Side chains at the interface of a minibinder and a UXT homolog

The starting design is an 86-residue minibinder that lays two helices and a loop against a mostly helical surface of its target, the protein UXT homolog from Cucujiformia. All structures and binding effects here are model predictions, so experiments might show something different.

The target sequence is: MNVNEVQEKVKEYENFIEDKLKRDLEDIVVILKDKSTKLKDWEEVKTTVKTIRRSKEKNRDMVVKVNIGGGILAQGEISDLEQIYIDVGLGYMLEMNHEEADRYADIRMNLLKKEIAHFRKMAVDVKVNIKLILLALSELQATLTPTNLSTSNK

The starting binder sequence is: MKLAQLIRQDAIELFLELYKEMGLPLAPEIDFDRAVVVVEATPEQQKKLRLIVAILRDEGFNLTVKELGPNKLKITAHAGEGEEDD

Backbone model:
Amino acid sequence: MNVNEVQEKVKEYENFIEDKLKRDLEDIVVILKDKSTKLKDWEEVKTTVKTIRRSKEKNRDMVVKVNIGGGILAQGEISDLEQIYIDVGLGYMLEMNHEEADRYADIRMNLLKKEIAHFRKMAVDVKVNIKLILLALSELQATLTPTNLSTSNK
Amino acid sequence: MKLAQLIRQDAIELFLELYKEMGLPLAPEIDFDRAVVVVEATPEQQKKLRLIVAILRDEGFNLTVKELGPNKLKITAHAGEGEEDD
């Protein structure tokens, strides 16, 4: 492999890292941020359900705001503390009792935790691939240094 | 492997995890390379499977459900860039 062929291969791999792998990593980071935000929102749903339950045991009426997925707040007066409205996707709100809402929130949180773990693994794999290619390029370029970077050799 | 293919396979893995958590004692046929699950299910079990698909769609995964018969569903995960597979 001549000097020109090595230099073109080096540029090709550098472009692959910059144009493909770093973009994939950025895409994964955006996904992880979105999933982490949604997980926090569902944790707030669970906290709200617990607050409503404790208020039912002590008070008969309260007004609450429920933050349920997608950053949408559901607000209402709960004069019967057995029922709340949950956004279940596709723009629908479902009325649930407190036990159903807590279980649904657990399902969504467990799913999000698994999603986050999967995307974190994907991010690690991309970072490892970038590092391995950079090491291979460093070795390839080092094989040329004593011959092609010396002015006395030319 | 492409990120889009990893996301497709991840959607199938998550589908199967929710499948187990909902206590569905079914034996699905799984093709991870094609990101396809085929499962025999009663109409009542199909409601639970469609709920799983709806949850994953709300999470941003691109899943389709095809009825292969009155008691048989095919669930396919797509890359989300307009690619459609069987």
């Amino acid at each position: 492999m001549n000097v020109n062929e090595v230099q073109e291969k080096v540029k090709e791999y550098e472009n692959f890292i910059e144009d493909k792998l770093k973009r994939d990593l950025e895409d994964i980071v955006v996904i992880l941020k979105d999933k982490s935000t949604k997980l926090k929102d569902w944790e707030e749903v669970k906290t709200t359900v617990k607050t409503i339950r404790r208020s039912k045991e002590k008070n008969r009426d309260m007004v609450v705001k429920v933050n349920i997925g997608g950053g949408i707040l559901a607000q209402g007066e709960i004069s019967d503390l057995e029922q709340i409205y949950i956004d279940v996707g596709l723009g629908y709100m479902l009325e649930m009792n407190h036990e159903e809402a807590d279980r649904y929130a657990d399902i969504r949180m467990n799913l999000l935790k698994k999603e986050i773990a999967h995307f974190r693994k994907m991010a690690v794999d991309v970072k490892v691939n970038i590092k391995l290619i950079l090491l291979a390029l460093s070795e390839l370029q080092a094989t040329l240094t004593p011959t092609n970077l010396s002015t006395s050799n030319k | 492997m492409k990120l889009a293919q990893l996301i497709r396979q991840d959607a199938i893995e998550l589908f199967l995890e929710l499948y187990k958590e909902m206590g569905l004692p079914l034996a699905p046929e799984i093709d991870f390379d094609r990101a396809v699950v085929v499962v025999e299910a009663t109409p009542e079990q199909q409601k639970k499977l469609r709920l799983i698909v709806a949850i994953l769609r709300d999470e941003g995964f691109n899943l389709t459900v095809k009825e292969l018969g009155p008691n048989k569903l095919k669930i396919t995960a797509h890359a989300g860039e307009g690619e459609e597979d069987d």

Along the binder's first helix, Leu3, Leu6, Ile7, Asp10 and Leu14 cover a strip of the target that includes Ile28, Met122, Phe119, His118 and Leu111, while binder Glu17 and Glu21 pair with target Lys114. The second helix brings Ile55, Leu56, Asp58 and Glu59 to the area around target Lys35, Arg108 and Leu111. Binder Phe61 sits in the loop just beyond. Each design below adds a mutation to the current lead, meaning the best design so far, and is compared with it.

The first design carries p.Phe61Tyr, at a loop position where the binder's phenylalanine rests against target Glu115. With this mutation in place, the binder is predicted to outperform the starting design by a wide margin. Tyr61 keeps the packing and adds a hydrogen bond to Glu115. Tyrosine differs from phenylalanine only by a hydroxyl, so the likely benefit is a good donor for the target's carboxylate on a ring that already fits. This design becomes the current lead.

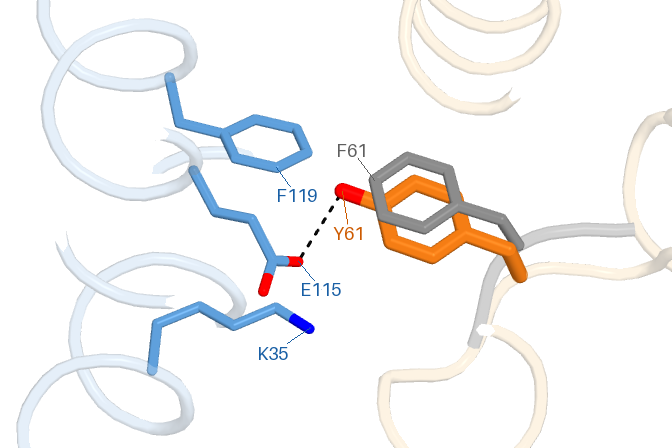
The p.Phe61Tyr site, with the old side chain in gray, the new one in orange, and target Lys35, Glu115 and Phe119 in blue. These views use one predicted model apiece and draw its polar contacts as dashes; the text counts only contacts that most of the models share.

Near the binder's N-terminus, p.Lys2Ser replaces a loop lysine that only grazes target Lys20. The computed effect on binding is favorable. Ser2 makes similarly scant contact with Lys20, so the contacts do not explain the gain, though removing a positive charge near another may ease some repulsion. Ser2 joins Tyr61 in the current lead.

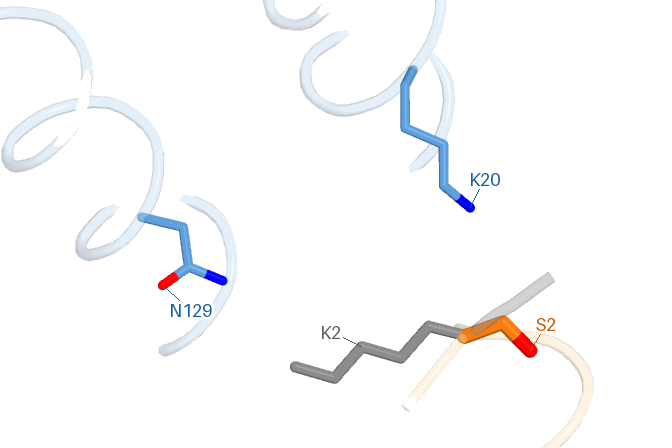
The p.Lys2Ser site with target Lys20 and Asn129.

In the first helix, p.Leu14Ile alters a residue that lies against target Leu111 and Glu115. The predicted binding call is a large loss. Ile14 still meets Glu115 but no longer reaches Leu111. The two side chains have the same atoms, but isoleucine branches closer to the backbone, which probably puts its bulk in the wrong place for this hydrophobic contact. The lead keeps Leu14.

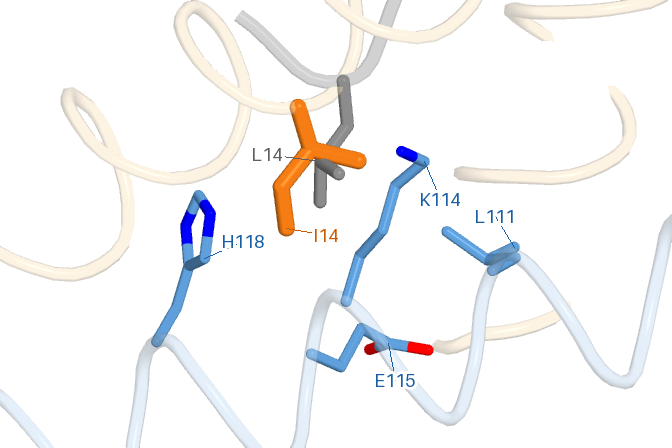
The p.Leu14Ile site with target Leu111, Lys114, Glu115 and His118.

On the second helix, p.Ile55Asp puts an acid where isoleucine leans on target Tyr104 and Arg108. This variant is expected to bind far worse than the current lead. No reliable bound arrangement emerges, so there are no new contacts to read. A nearby arginine might seem to invite aspartate, but the tyrosine ring and the arginine's carbon chain plausibly need a nonpolar partner. Ile55 stays.

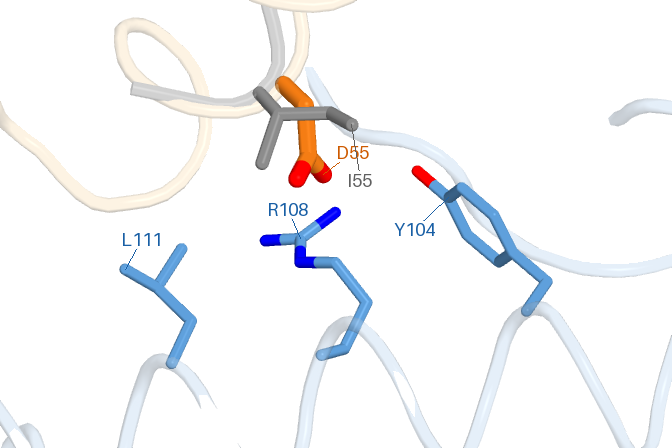
The p.Ile55Asp variant laid onto the earlier design's pose, with target Tyr104, Arg108 and Leu111.

Back in the loop, p.Tyr61Phe removes the hydroxyl through which the binder hydrogen bonds to target Glu115. The modelled consequence for complex formation is a large loss. Phe61 still lies against Glu115, but without the hydrogen bond. Nearby, binder Glu59 gains contact with target Leu111 and loses its salt bridge to Lys35. The result mirrors the first design and supports the idea that the hydroxyl matters, so the lead retains Tyr61.

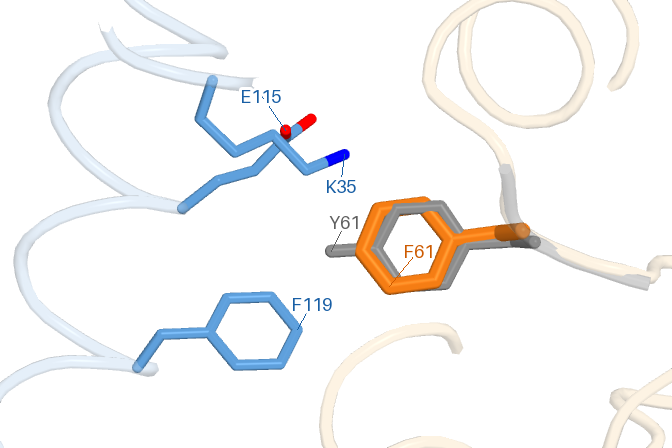
The p.Tyr61Phe site with target Lys35, Glu115 and Phe119.

With p.Ile55Arg, a long, positive side chain replaces the isoleucine that sits against target Tyr104 and Arg108. If I had to sum up the prediction briefly, it would be much worse. This variant also cannot be placed on the target with confidence. Repulsion from Arg108 could contribute, but since both charges fare badly here, the simpler inference is that the site needs compact, nonpolar packing. The lead is unchanged.

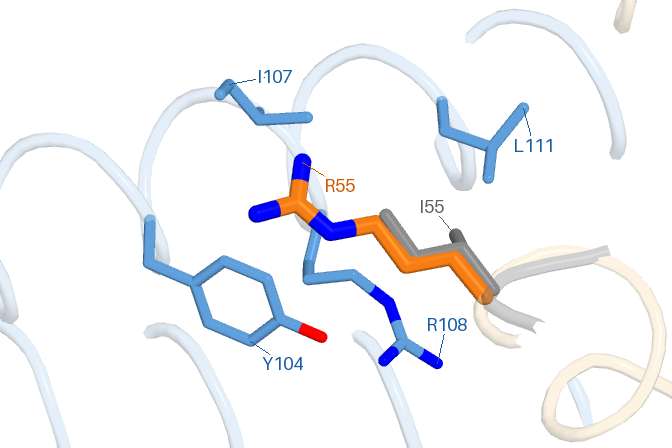
The p.Ile55Arg variant laid onto the earlier design's pose, with target Tyr104, Ile107, Arg108 and Leu111.

The mutation p.Asp10Asn neutralizes a first-helix residue that touches target His118 and hydrogen bonds to it. With asparagine in place, the binder is predicted to roughly match the current lead. Asn10 stays against His118 but loses the hydrogen bond, which suggests that neither that bond nor the negative charge contributes much. The mutation is not carried forward.

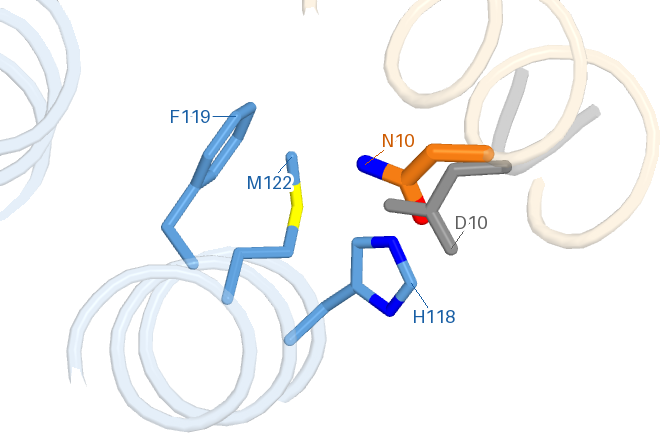
The p.Asp10Asn site with target His118, Phe119 and Met122.

In the second helix, p.Asp58His replaces an aspartate that forms a salt bridge with target Arg108 and a backbone hydrogen bond with target Lys38. The predicted effect on binding is unfavorable. His58 touches Gly89 and Arg108 and hydrogen bonds to the latter, but the salt bridge and the bond to Lys38 are gone. Elsewhere, binder Ala54 and Arg57 pick up target Leu90, and binder Glu59 pairs with Lys38. These additions apparently cannot replace what the aspartate provides, and Asp58 stays.

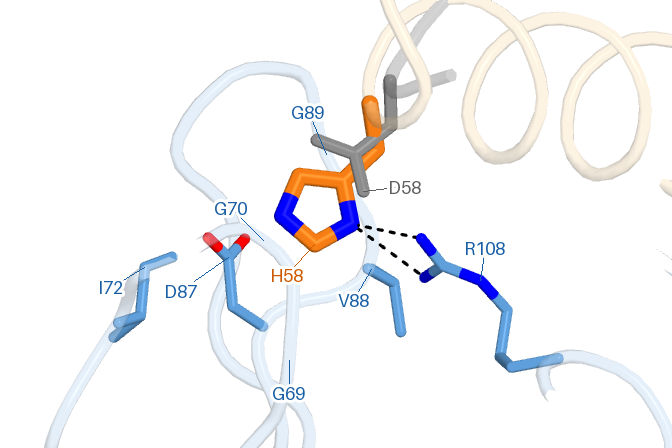
The p.Asp58His site with nearby target residues, including Asp87, Val88, Gly89 and Arg108.

Close by, p.Leu56Trp enlarges a binder side chain that rests on target Leu111. For this variant, the interface is predicted to bind far worse. The complex is too uncertain for its contacts to be trusted. One reasonable guess is that the large, rigid indole does not fit the space leucine occupies, and disturbs either the interface or the binder's own packing. The lead keeps Leu56.

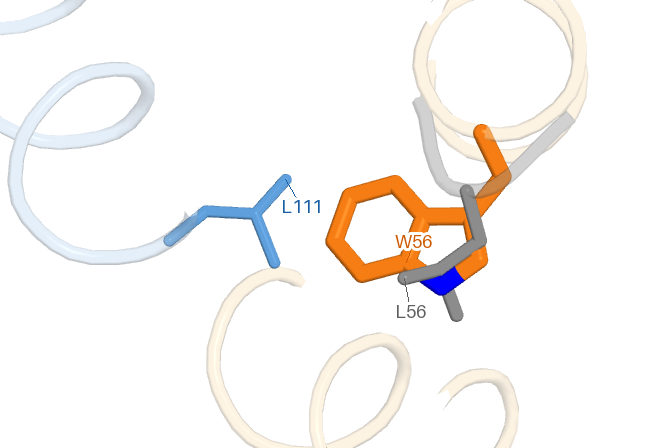
The p.Leu56Trp site with target Leu111.

At the start of the first helix, p.Leu3Asn swaps out a leucine lying against target Asp24 and Ile28. The computed binding call is a large loss, and the variant has no dependable placement on the target. Asparagine is close to leucine in size but much more polar, so it probably makes a poor partner for the hydrophobic Ile28. Leu3 remains.

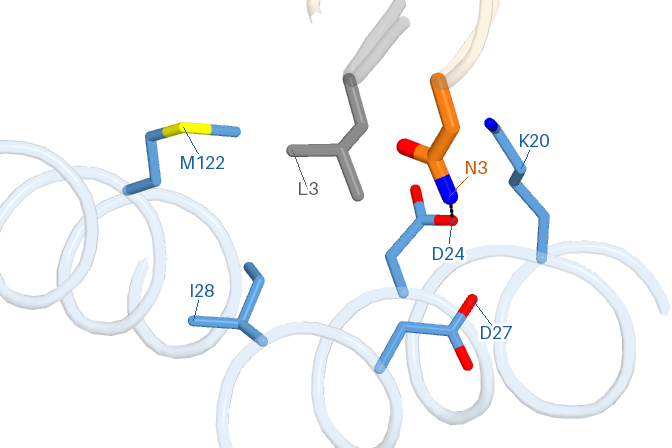
The p.Leu3Asn site with target Lys20, Asp24, Asp27, Ile28 and Met122.

The mutation p.Asp10Tyr puts an aromatic ring in place of the aspartate that touches and hydrogen bonds to target His118. The predicted consequence for complex formation is a gain. Tyr10 gives up that hydrogen bond but spreads across target Glu115, His118 and Phe119. Binder Leu3 also gains contact with target Asp27, and binder Glu59 with target Leu111. Since removing the charge with asparagine makes little difference, the ring's broader packing is the likely cause. The current lead now carries Ser2, Tyr10 and Tyr61.

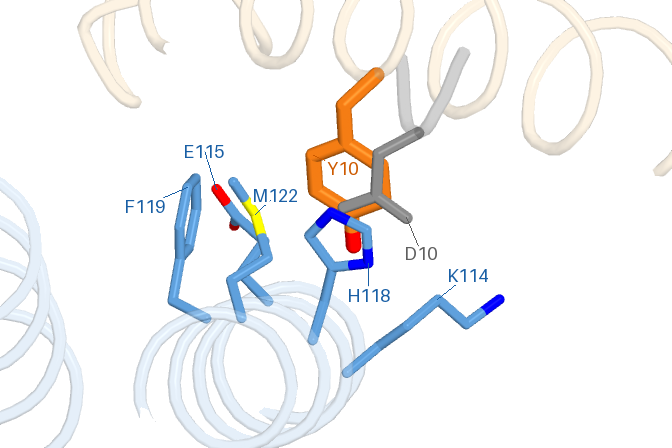
The p.Asp10Tyr site with target Lys114, Glu115, His118, Phe119 and Met122.

On this lead, p.Leu3Phe replaces a leucine that touches target Asp24, Asp27 and Ile28. In a word, the prediction is neutral. Phe3 keeps those neighbors and also reaches target Ile31 and Met122. The position seems to have room for a larger hydrophobic group, but touching more of the target does not automatically improve a design. The lead keeps its leucine.

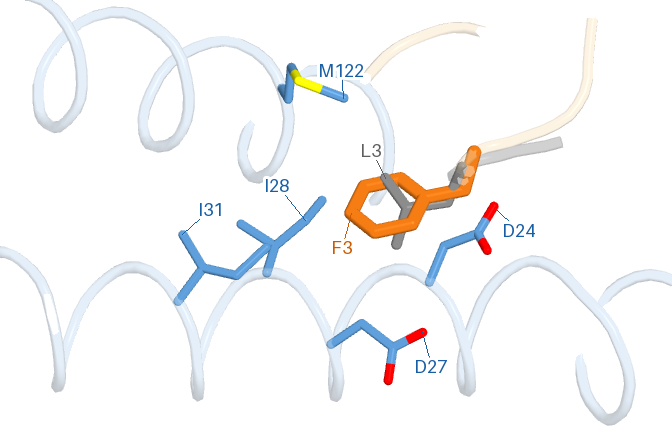
The p.Leu3Phe site with target Asp24, Asp27, Ile28, Ile31 and Met122.

With p.Leu51Gly, the second helix loses a side chain that has no consistent contact with the target. The resulting binder is expected to perform about as well as the current lead. Gly51 makes no lasting contact either, while binder Tyr10 gains a hydrogen bond to the backbone of target Lys114. Position 51 appears to matter little to the interface, although glycine generally makes helices less stable. The mutation is not kept.

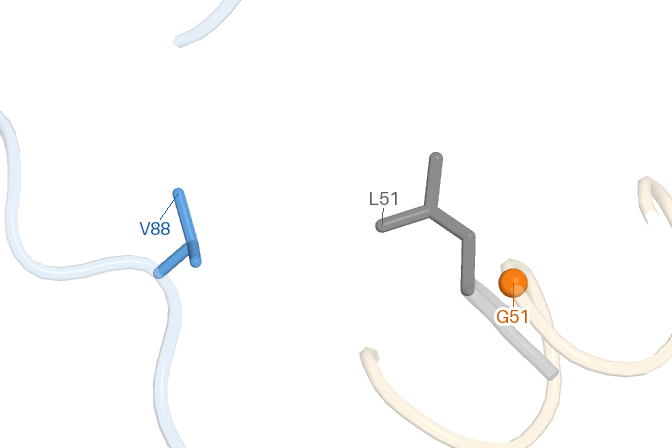
The p.Leu51Gly site with target Val88.

The mutation p.Leu56Met changes a leucine that, in the current lead, only brushes target Leu111. Its computed effect on binding is neutral. Met56 has no persistent target contact, and the surroundings shift. Binder Tyr10 hydrogen bonds to the backbone of target Lys114, and binder Glu21 to target Asn110. Binder Leu14 trades target Glu115 for Lys114, and binder Asp58 loses touch with target Gly89. Taken with the tryptophan result, this suggests that fitting the available space matters more here than gripping the target. Leu56 stays.

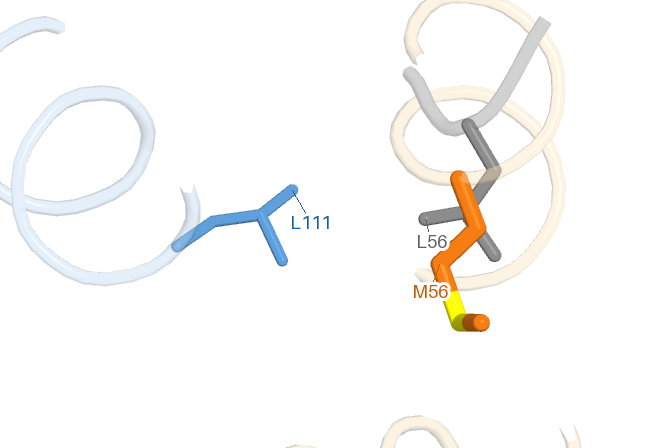
The p.Leu56Met site with target Leu111.

In the first helix, p.Ile7Val trims a carbon from the side chain that meets target Phe119. The predicted binding call is essentially no change. Val7 still reaches Phe119, so the smaller branched residue seems sufficient for this contact. With nothing gained, the lead retains Ile7.

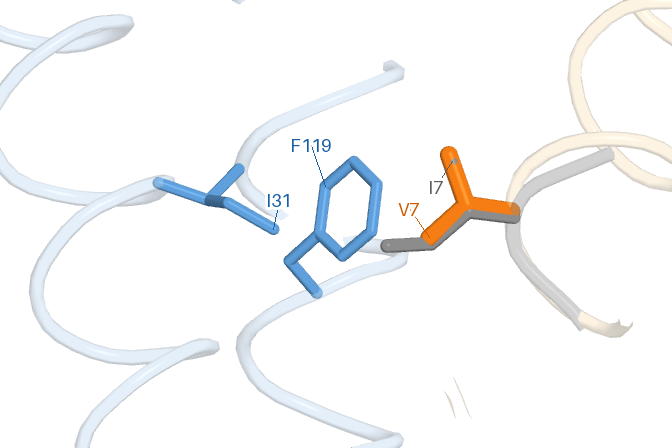
The p.Ile7Val site with target Ile31 and Phe119.

With p.Leu3His, a polar ring replaces the leucine beside target Asp24, Asp27 and Ile28. This variant is predicted to bind worse. His3 hydrogen bonds to Asp24 and lies against Asp24, Ile28 and Met122, but the Asp27 contact disappears, as does the one between binder Asp58 and target Gly89. Phenylalanine is tolerated here while asparagine and histidine are not, so hydrophobic character probably counts for more than an added hydrogen bond. The mutation is set aside.

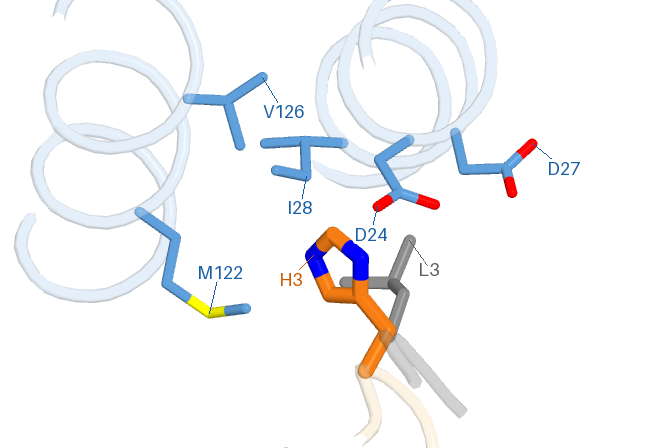
The p.Leu3His site with target Asp24, Asp27, Ile28, Met122 and Val126.

The best design overall combines p.Lys2Ser, p.Asp10Tyr and p.Phe61Tyr. It is predicted to bind far better than the starting design, and its interface is modelled with confidence.

Its sequence is: MSLAQLIRQYAIELFLELYKEMGLPLAPEIDFDRAVVVVEATPEQQKKLRLIVAILRDEGYNLTVKELGPNKLKITAHAGEGEEDD

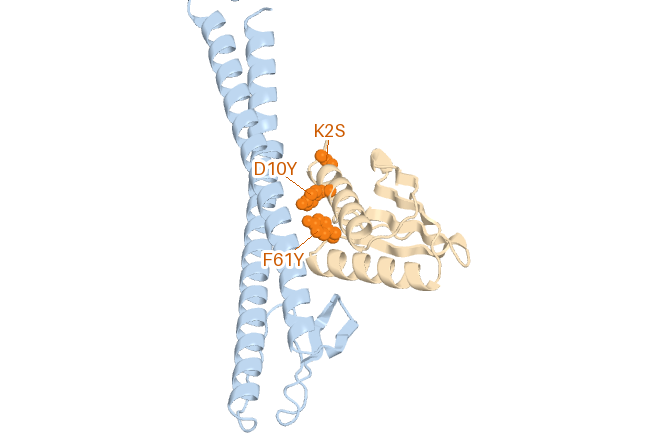
The whole final complex, with the target in pale blue, the binder in pale orange, and the side chains that differ from the start as orange spheres.

Against this target, the predictions favor a largely nonpolar face on the binder's first helix. That means leucine or phenylalanine at position 3 against target Ile28, isoleucine or valine at 7 against Phe119, tyrosine at 10 across Glu115, His118 and Phe119, and leucine at 14 to reach Leu111. Binder Leu6 on target Met122 and binder Glu17 paired with target Lys114 complete that face, though neither is varied here. On the second helix and loop, the predictions favor isoleucine at 55 against target Tyr104 and Arg108, aspartate at 58 to pair with Arg108, and especially tyrosine at 61 to hydrogen bond with Glu115. Binder Glu59, also unvaried, bridges target Lys35 and Arg108. Serine is preferred to lysine at binder position 2, for less certain reasons.

The same predictions argue against polar residues at binder position 3, isoleucine's early branch at 14, either charge at 55, tryptophan's bulk at 56, histidine in place of the acid at 58, and loss of the hydroxyl at 61.